Target, a Trp operon repressor homolog: MEKDDWQQTVNFIQQAFNHNYQFDVLKLLLTPDERNALITRVKIVHALLDGSINQRQLKEHLGIGIATVTRGSNSLKEVSADFRTWLEQTLIDKNHVDEHNQ

Starting binder, a 79-residue minibinder: DIVYELIKKLEDIDDGDYDEMKDILDDFGEEMNDDDFDELIEWAEDHIEDWERNYGGNVLGEYMIEFFEFIRDRLKKLQ

This is the structural model for those sequences.
Amino acid sequence: MEKDDWQQTVNFIQQAFNHNYQFDVLKLLLTPDERNALITRVKIVHALLDGSINQRQLKEHLGIGIATVTRGSNSLKEVSADFRTWLEQTLIDKNHVDEHNQ
Amino acid sequence: DIVYELIKKLEDIDDGDYDEMKDILDDFGEEMNDDDFDELIEWAEDHIEDWERNYGGNVLGEYMIEFFEFIRDRLKKLQ
């Protein structure tokens, strides 16, 4: 994939999010199976970062193959330190009460 | 390559279906030689070590460790 084409795709997605078309653009660009894969990937990343998540919280993910978990782990190994910190704050802040209400 | 094909099948097994995993290992084991067993056992042991090092104690990590331990133990029994 050419880097310029990838950047243009990311820019298009960002423009859609900025105009509140986030669900529309994701439905346009991704099949239902691909959207399910995204949901699964985020849940796997969350479970790898938050060691306190028990198997009952992962129960609806019964049926996930070893390759899917491994791919999530490999992707996480490649993230920058700053991005990993943001991920931990976003995903692990345990049911954090959004500070927006105070 | 019989080792490659077995690894692909094992990676697609649903979480918690150890009966299916046992059947796949038994079937492939009938056609594998000692070098094939050695390669697969090493593959499983490398995964166990990596998951323990990176995610020992993590619930999902321990689940992955148990998965590869089952594979290793079954392969050693079949060899």

The target site runs from Ile44 to Lys77, combining hydrophobic side chains such as Leu48, Ile66 and Val69 with exposed loop backbone and polar Ser73 and Lys77. The binder faces it with loops and helices, chiefly helices 3 and 4. All structures and binding changes here are computed, not measured.

## Trial 1

Q: What happens with D15V, D23A, V59R and Y63A in the binder?

A: They are predicted to strengthen binding greatly, and this becomes the working design. Binder loop residue Asp15 only touched target Leu62; Val15 adds packing against target Ile66 and backbone hydrogen bonds to Leu62 and Ile64. On helix 4, Arg59 trades valine's contact with target Ile53 for packing on Leu58 and hydrogen bonds to Gly51 and Gln55. Neither new alanine makes much contact. Positions 15 and 59 are plausible contributors, though neither is isolated.

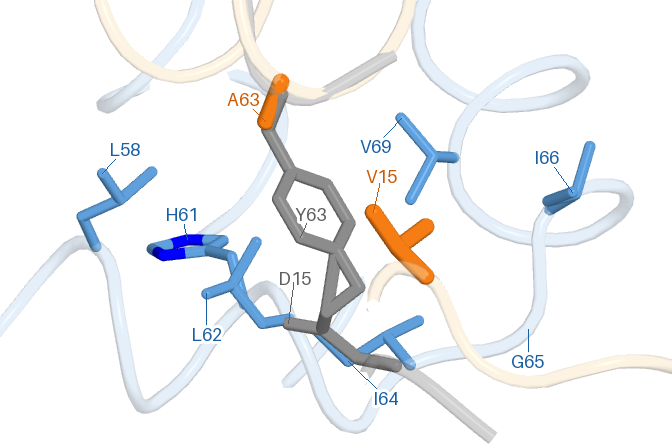
D15V and Y63A near target Leu62, Ile64 and Ile66, with old side chains gray, new ones orange and target residues blue. Each close-up shows one of several predicted models, with close polar atoms joined by dashes; a bond that most other predictions lack is treated as absent in the text.

## Trial 2

Q: How does the binder fare with Y55L, A63I and M64S?

A: It is far less likely to bind, by the model. Binder Tyr55 lay against target Leu48, and Met64 against target Ile66 and Val69. Small, polar serine may leave that hydrophobic patch uncovered, but the variant has no reliable placement to inspect.

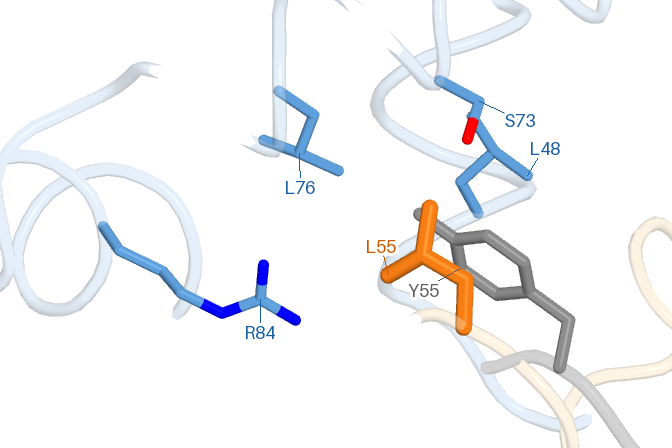
Y55L near target Leu48, Ser73 and Leu76.

## Trial 3

Q: What about V15I, W51F, N54H and R59V?

A: Predicted binding weakens sharply. Binder Ile15 loses the backbone bond to target Leu62, Phe51 no longer reaches target Leu48, and Val59 gives up arginine's hydrogen bonds. His54 gains contact with target Lys77. The losses at 15 and 59 may matter, but the blame cannot be divided.

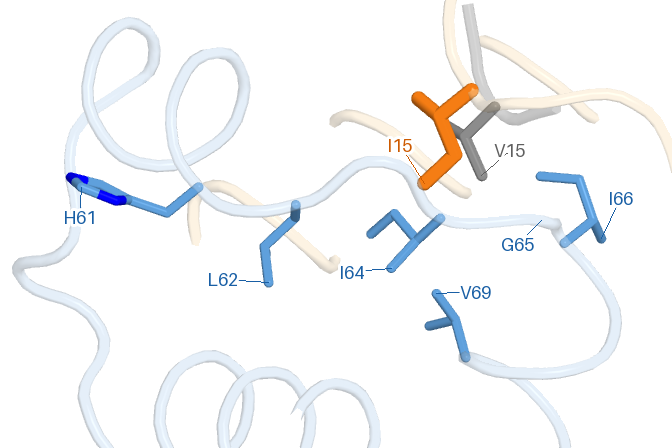
V15I near target Leu62, Ile64 and Ile66.

## Trial 4

Q: What follows from D14N, G16M and L60E?

A: By the model, binding becomes much less likely, and no dependable complex emerges. Binder Leu60, on helix 4, nestled among target Ala47, Leu48, Leu58 and Val69. Burying glutamate's charge there is probably costly, although the two loop substitutions may contribute.

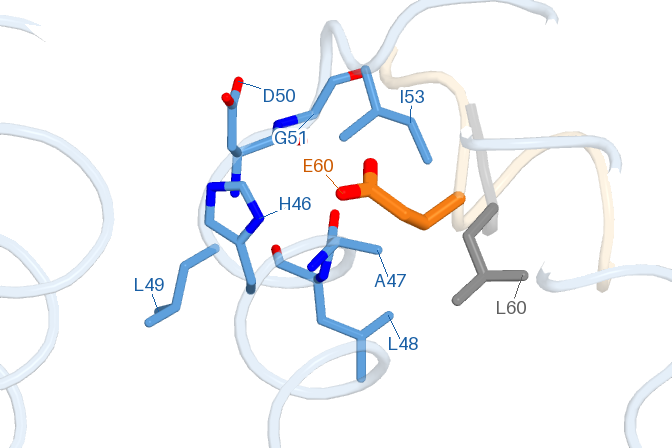
L60E near target Ala47 and Leu48, with the variant overlaid on the earlier pose.

## Trial 5

Q: Where do N54Y, Y55F, R59L and M64I leave the design?

A: They are predicted to weaken binding. Binder Tyr54 meets target Lys77, and Phe55 extends to target Ser73 and Leu76. However, Leu59 lacks arginine's hydrogen bonds, and Ile64 keeps target Val69 while losing Ile66. Those losses may outweigh the added aromatic packing.

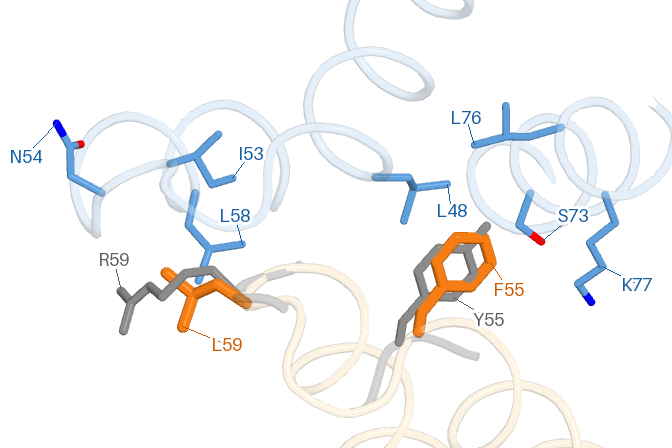
R59L and Y55F near target Leu48, Ile53, Asn54, Ser73 and Leu76.

## Trial 6

Q: What does F67S do on helix 4?

A: The variant is more likely to bind, by the model, and becomes the working design. Binder Phe67 rested on target Ile66, which serine only grazes. Binder Val15 also loses its backbone bond to target Leu62, so the contacts do not explain the gain.

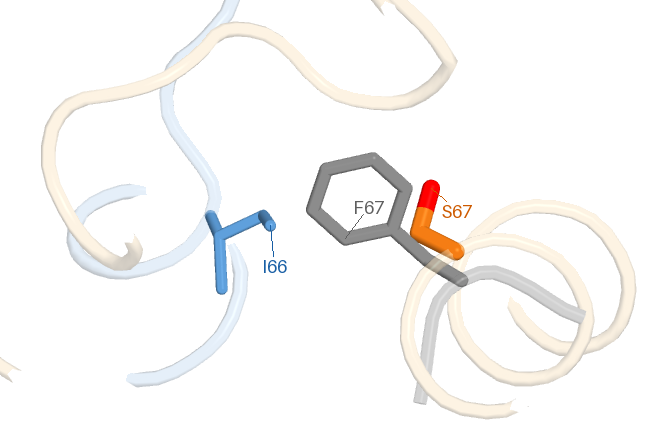
F67S beside target Ile66.

## Trial 7

Q: Does I13V, in the loop after helix 1, matter?

A: Predicted binding is about unchanged, and Ile13 stays. Either binder residue hydrogen-bonds to target Ile66 through its backbone, which probably makes the missing methyl group unimportant.

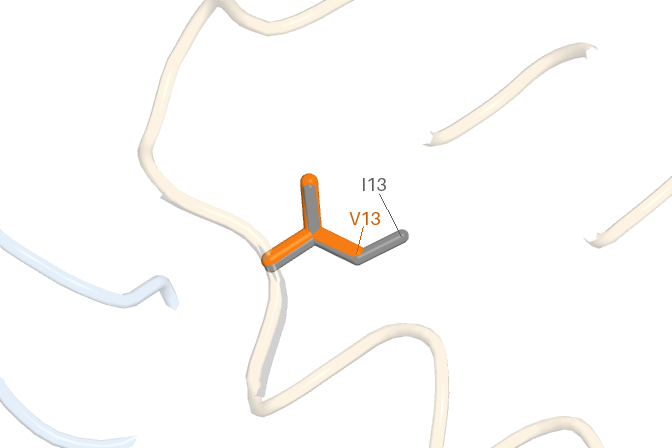
I13V, with no target residue near enough to draw.

## Trial 8

Q: What comes of V15W, N54W and Y55W?

A: The model finds binding about as likely as before, so none is kept. Binder Trp15 exchanges valine's links to target Ile64 and Ile66 for contact with Gln55 and Leu58. Binder Trp54 meets target Lys77, while Trp55 adds target Leu76 and a hydrogen bond to Ser73. Gains and losses may cancel.

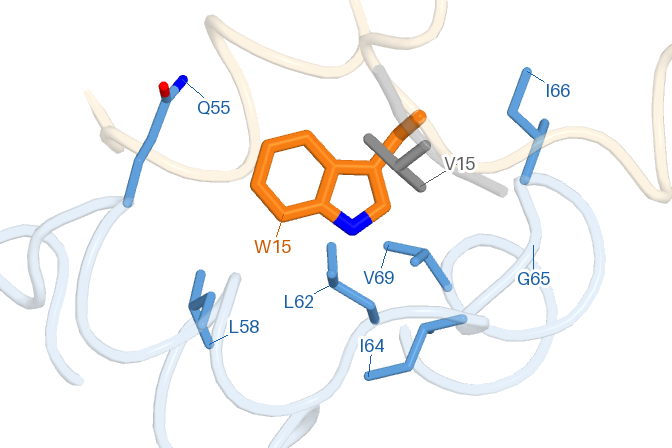
V15W near target Gln55, Leu58, Ile64 and Ile66.

## Trial 9

Q: And N54H alone, on helix 3?

A: It leaves predicted binding essentially level and is not adopted. Binder His54 leans on target Lys77, which asparagine only brushed. Extra contact with this flexible lysine seems worth little.

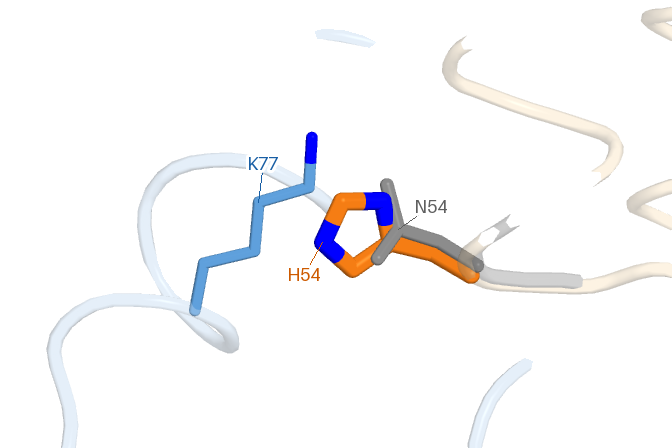
N54H beside target Lys77.

## Trial 10

Q: What is the effect of M64A?

A: It is predicted to weaken binding greatly. Binder Met64 spanned target Ile66 and Val69, and alanine holds neither. Binder Arg59 also loses its backbone bond to target Gly51. This single substitution suggests that methionine's long hydrophobic chain anchors helix 4.

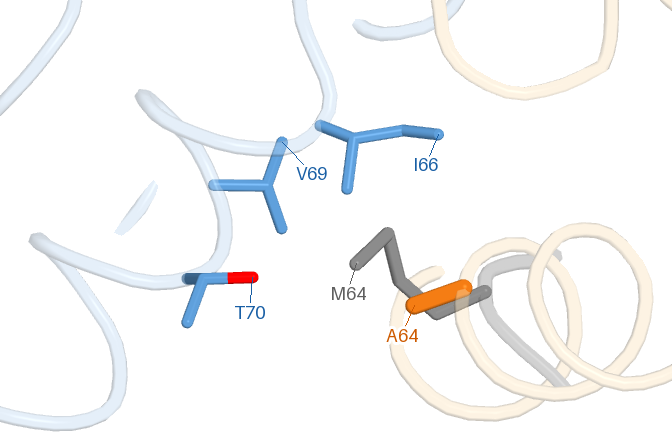
M64A near target Ile66, Val69 and Thr70.

## Trial 11

Q: How does V15W behave alone?

A: The design is less likely to bind, by the model. Binder Trp15 keeps the backbone bond to target Ile64 and reaches Leu58 and His61, but leaves Ile66. Compact valine may fit better here, and the other tryptophans in trial 8 may have offset a cost.

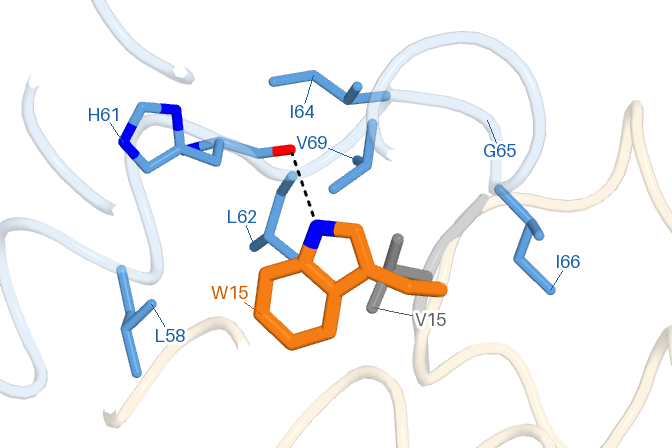
V15W near target Leu58, His61, Ile64 and Ile66.

## Trial 12

Q: What results from D14Y, Y55M and F68E?

A: A large weakening of binding is predicted. Binder Tyr14 and Met55 keep their predecessors' contacts, but Glu68 scarcely reaches target Ile66, where phenylalanine packed. Binder Arg59 loses its bond to target Gly51 too. A charge beside hydrophobic Ile66 is a plausible, unisolated cause.

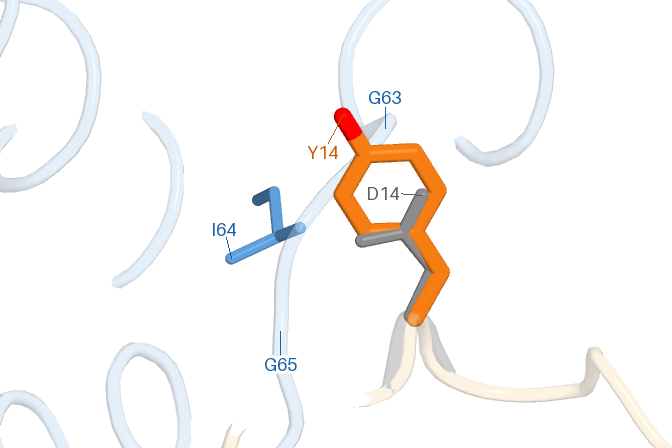
D14Y near target Gly63, Ile64 and Gly65.

## Trial 13

Q: What do D36E, W51F and G61A bring?

A: Together they are predicted to strengthen binding, giving a new working design. Binder Phe51 retains target Val69 and Ser73 but releases Leu48, while binder Tyr55 gains a hydrogen bond to Ser73. Glu36 and Ala61 make no lasting target contact, though alanine may steady helix 4. W51F also appeared in trial 3, so it does not ensure a gain.

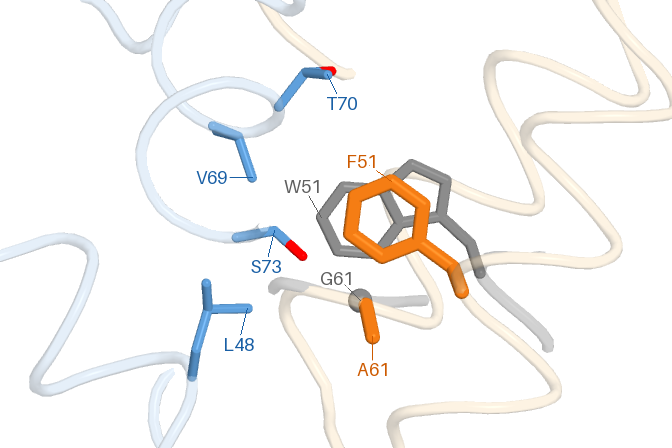
W51F and G61A with target Leu48, Val69 and Ser73.

## Trial 14

Q: How do I13V, E30K, E42Q and Y55F play out?

A: They make binding less likely, by the model. Binder Phe55 touches more target residues but lacks the hydroxyl that bonded to target Ser73, and binder Arg59 loses its bond to target Gly51. These losses are candidates, since I13V was neutral earlier and binder positions 30 and 42 have no steady contact.

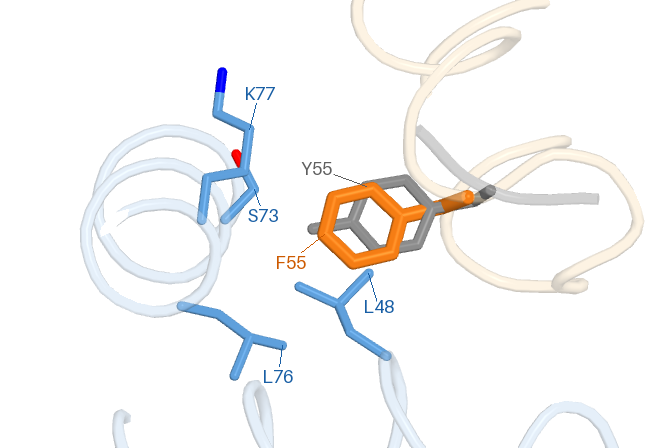
Y55F near target Leu48, Ser73, Leu76 and Lys77.

## Trial 15

Q: What changes with L10M, V15T, N54S and R59Q?

A: Predicted binding weakens. Binder Thr15 keeps its backbone bond to target Ile64 but loses Ile66, perhaps because it is more polar than valine. Ser54 withdraws from target Lys77, Gln59 preserves the bond to target Gly51, and Met10 stays peripheral. No single cause is established.

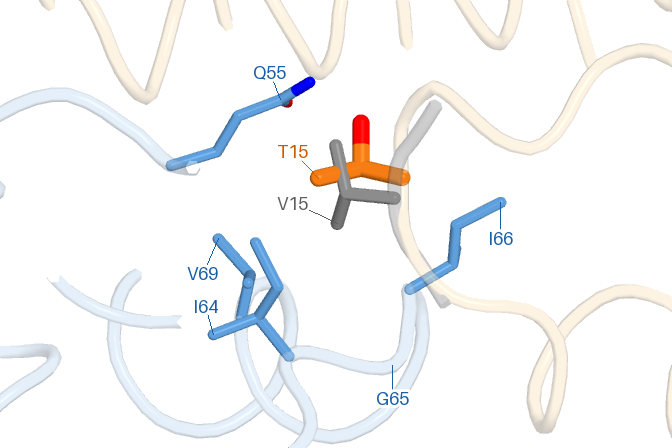
V15T near target Gln55, Ile64 and Ile66.

## Trial 16

Q: What happens with F51S, Y55L, M64N and F68I?

A: The model rates the variant far less likely to bind and cannot place it reliably. All four binder residues contacted the target, together covering its Leu48, Ile66, Val69 and Ser73. Smaller or polar replacements probably strip away too much packing.

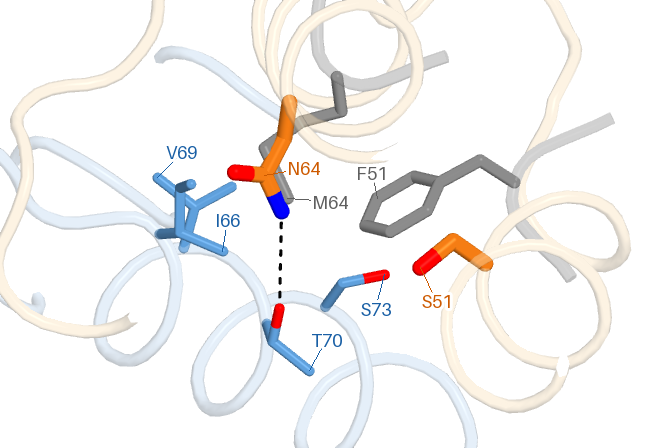
M64N and F51S near target Ile66, Val69 and Ser73.

## What this target wants

The best design comes from trial 13 and carries D15V, D23A, D36E, W51F, V59R, G61A, Y63A and F67S. Its modelled interface is confident, and it is predicted to bind far more strongly than the start.

Final sequence: DIVYELIKKLEDIDVGDYDEMKAILDDFGEEMNDDEFDELIEWAEDHIEDFERNYGGNRLAEAMIESFEFIRDRLKKLQ

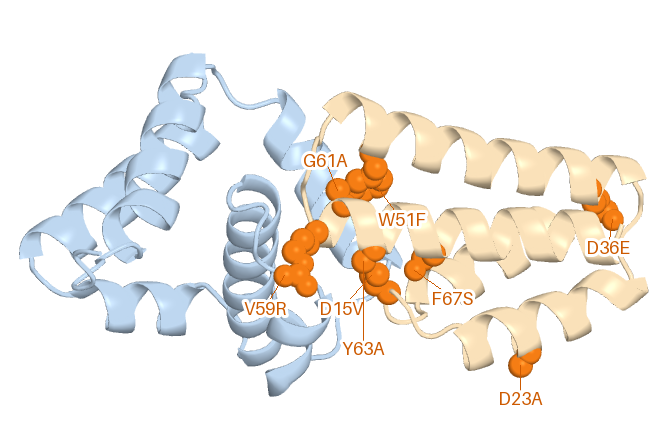
The final complex, with the target pale blue, the binder pale orange and side chains changed from the start as orange spheres.

The predictions favor a hydrophobic center: binder Met64 across target Ile66 and Val69, Leu60 against target Ala47 and Leu48, and Phe68 on target Ile66. They also favor compact valine at binder position 15 and a small residue at 67. Single substitutions support the choices at 15, 64 and 67; the others rest on combined trials and contacts.

Around that center, the favored design has aromatics at binder positions 51 and 55, with Tyr55 hydrogen-bonding to target Ser73, and long, polar Arg59 beside target Gly51. Binder residues 11, 13 and 15 pair with the target backbone along Ile64 to Ala67, Asn58 bonds to the backbone of target Ala47 and Leu48, and Asp50 forms a salt bridge with target Lys77.

The predictions argue against shortening Met64, placing charges at binder positions 60 or 68, and adding bulk merely to touch more of the target.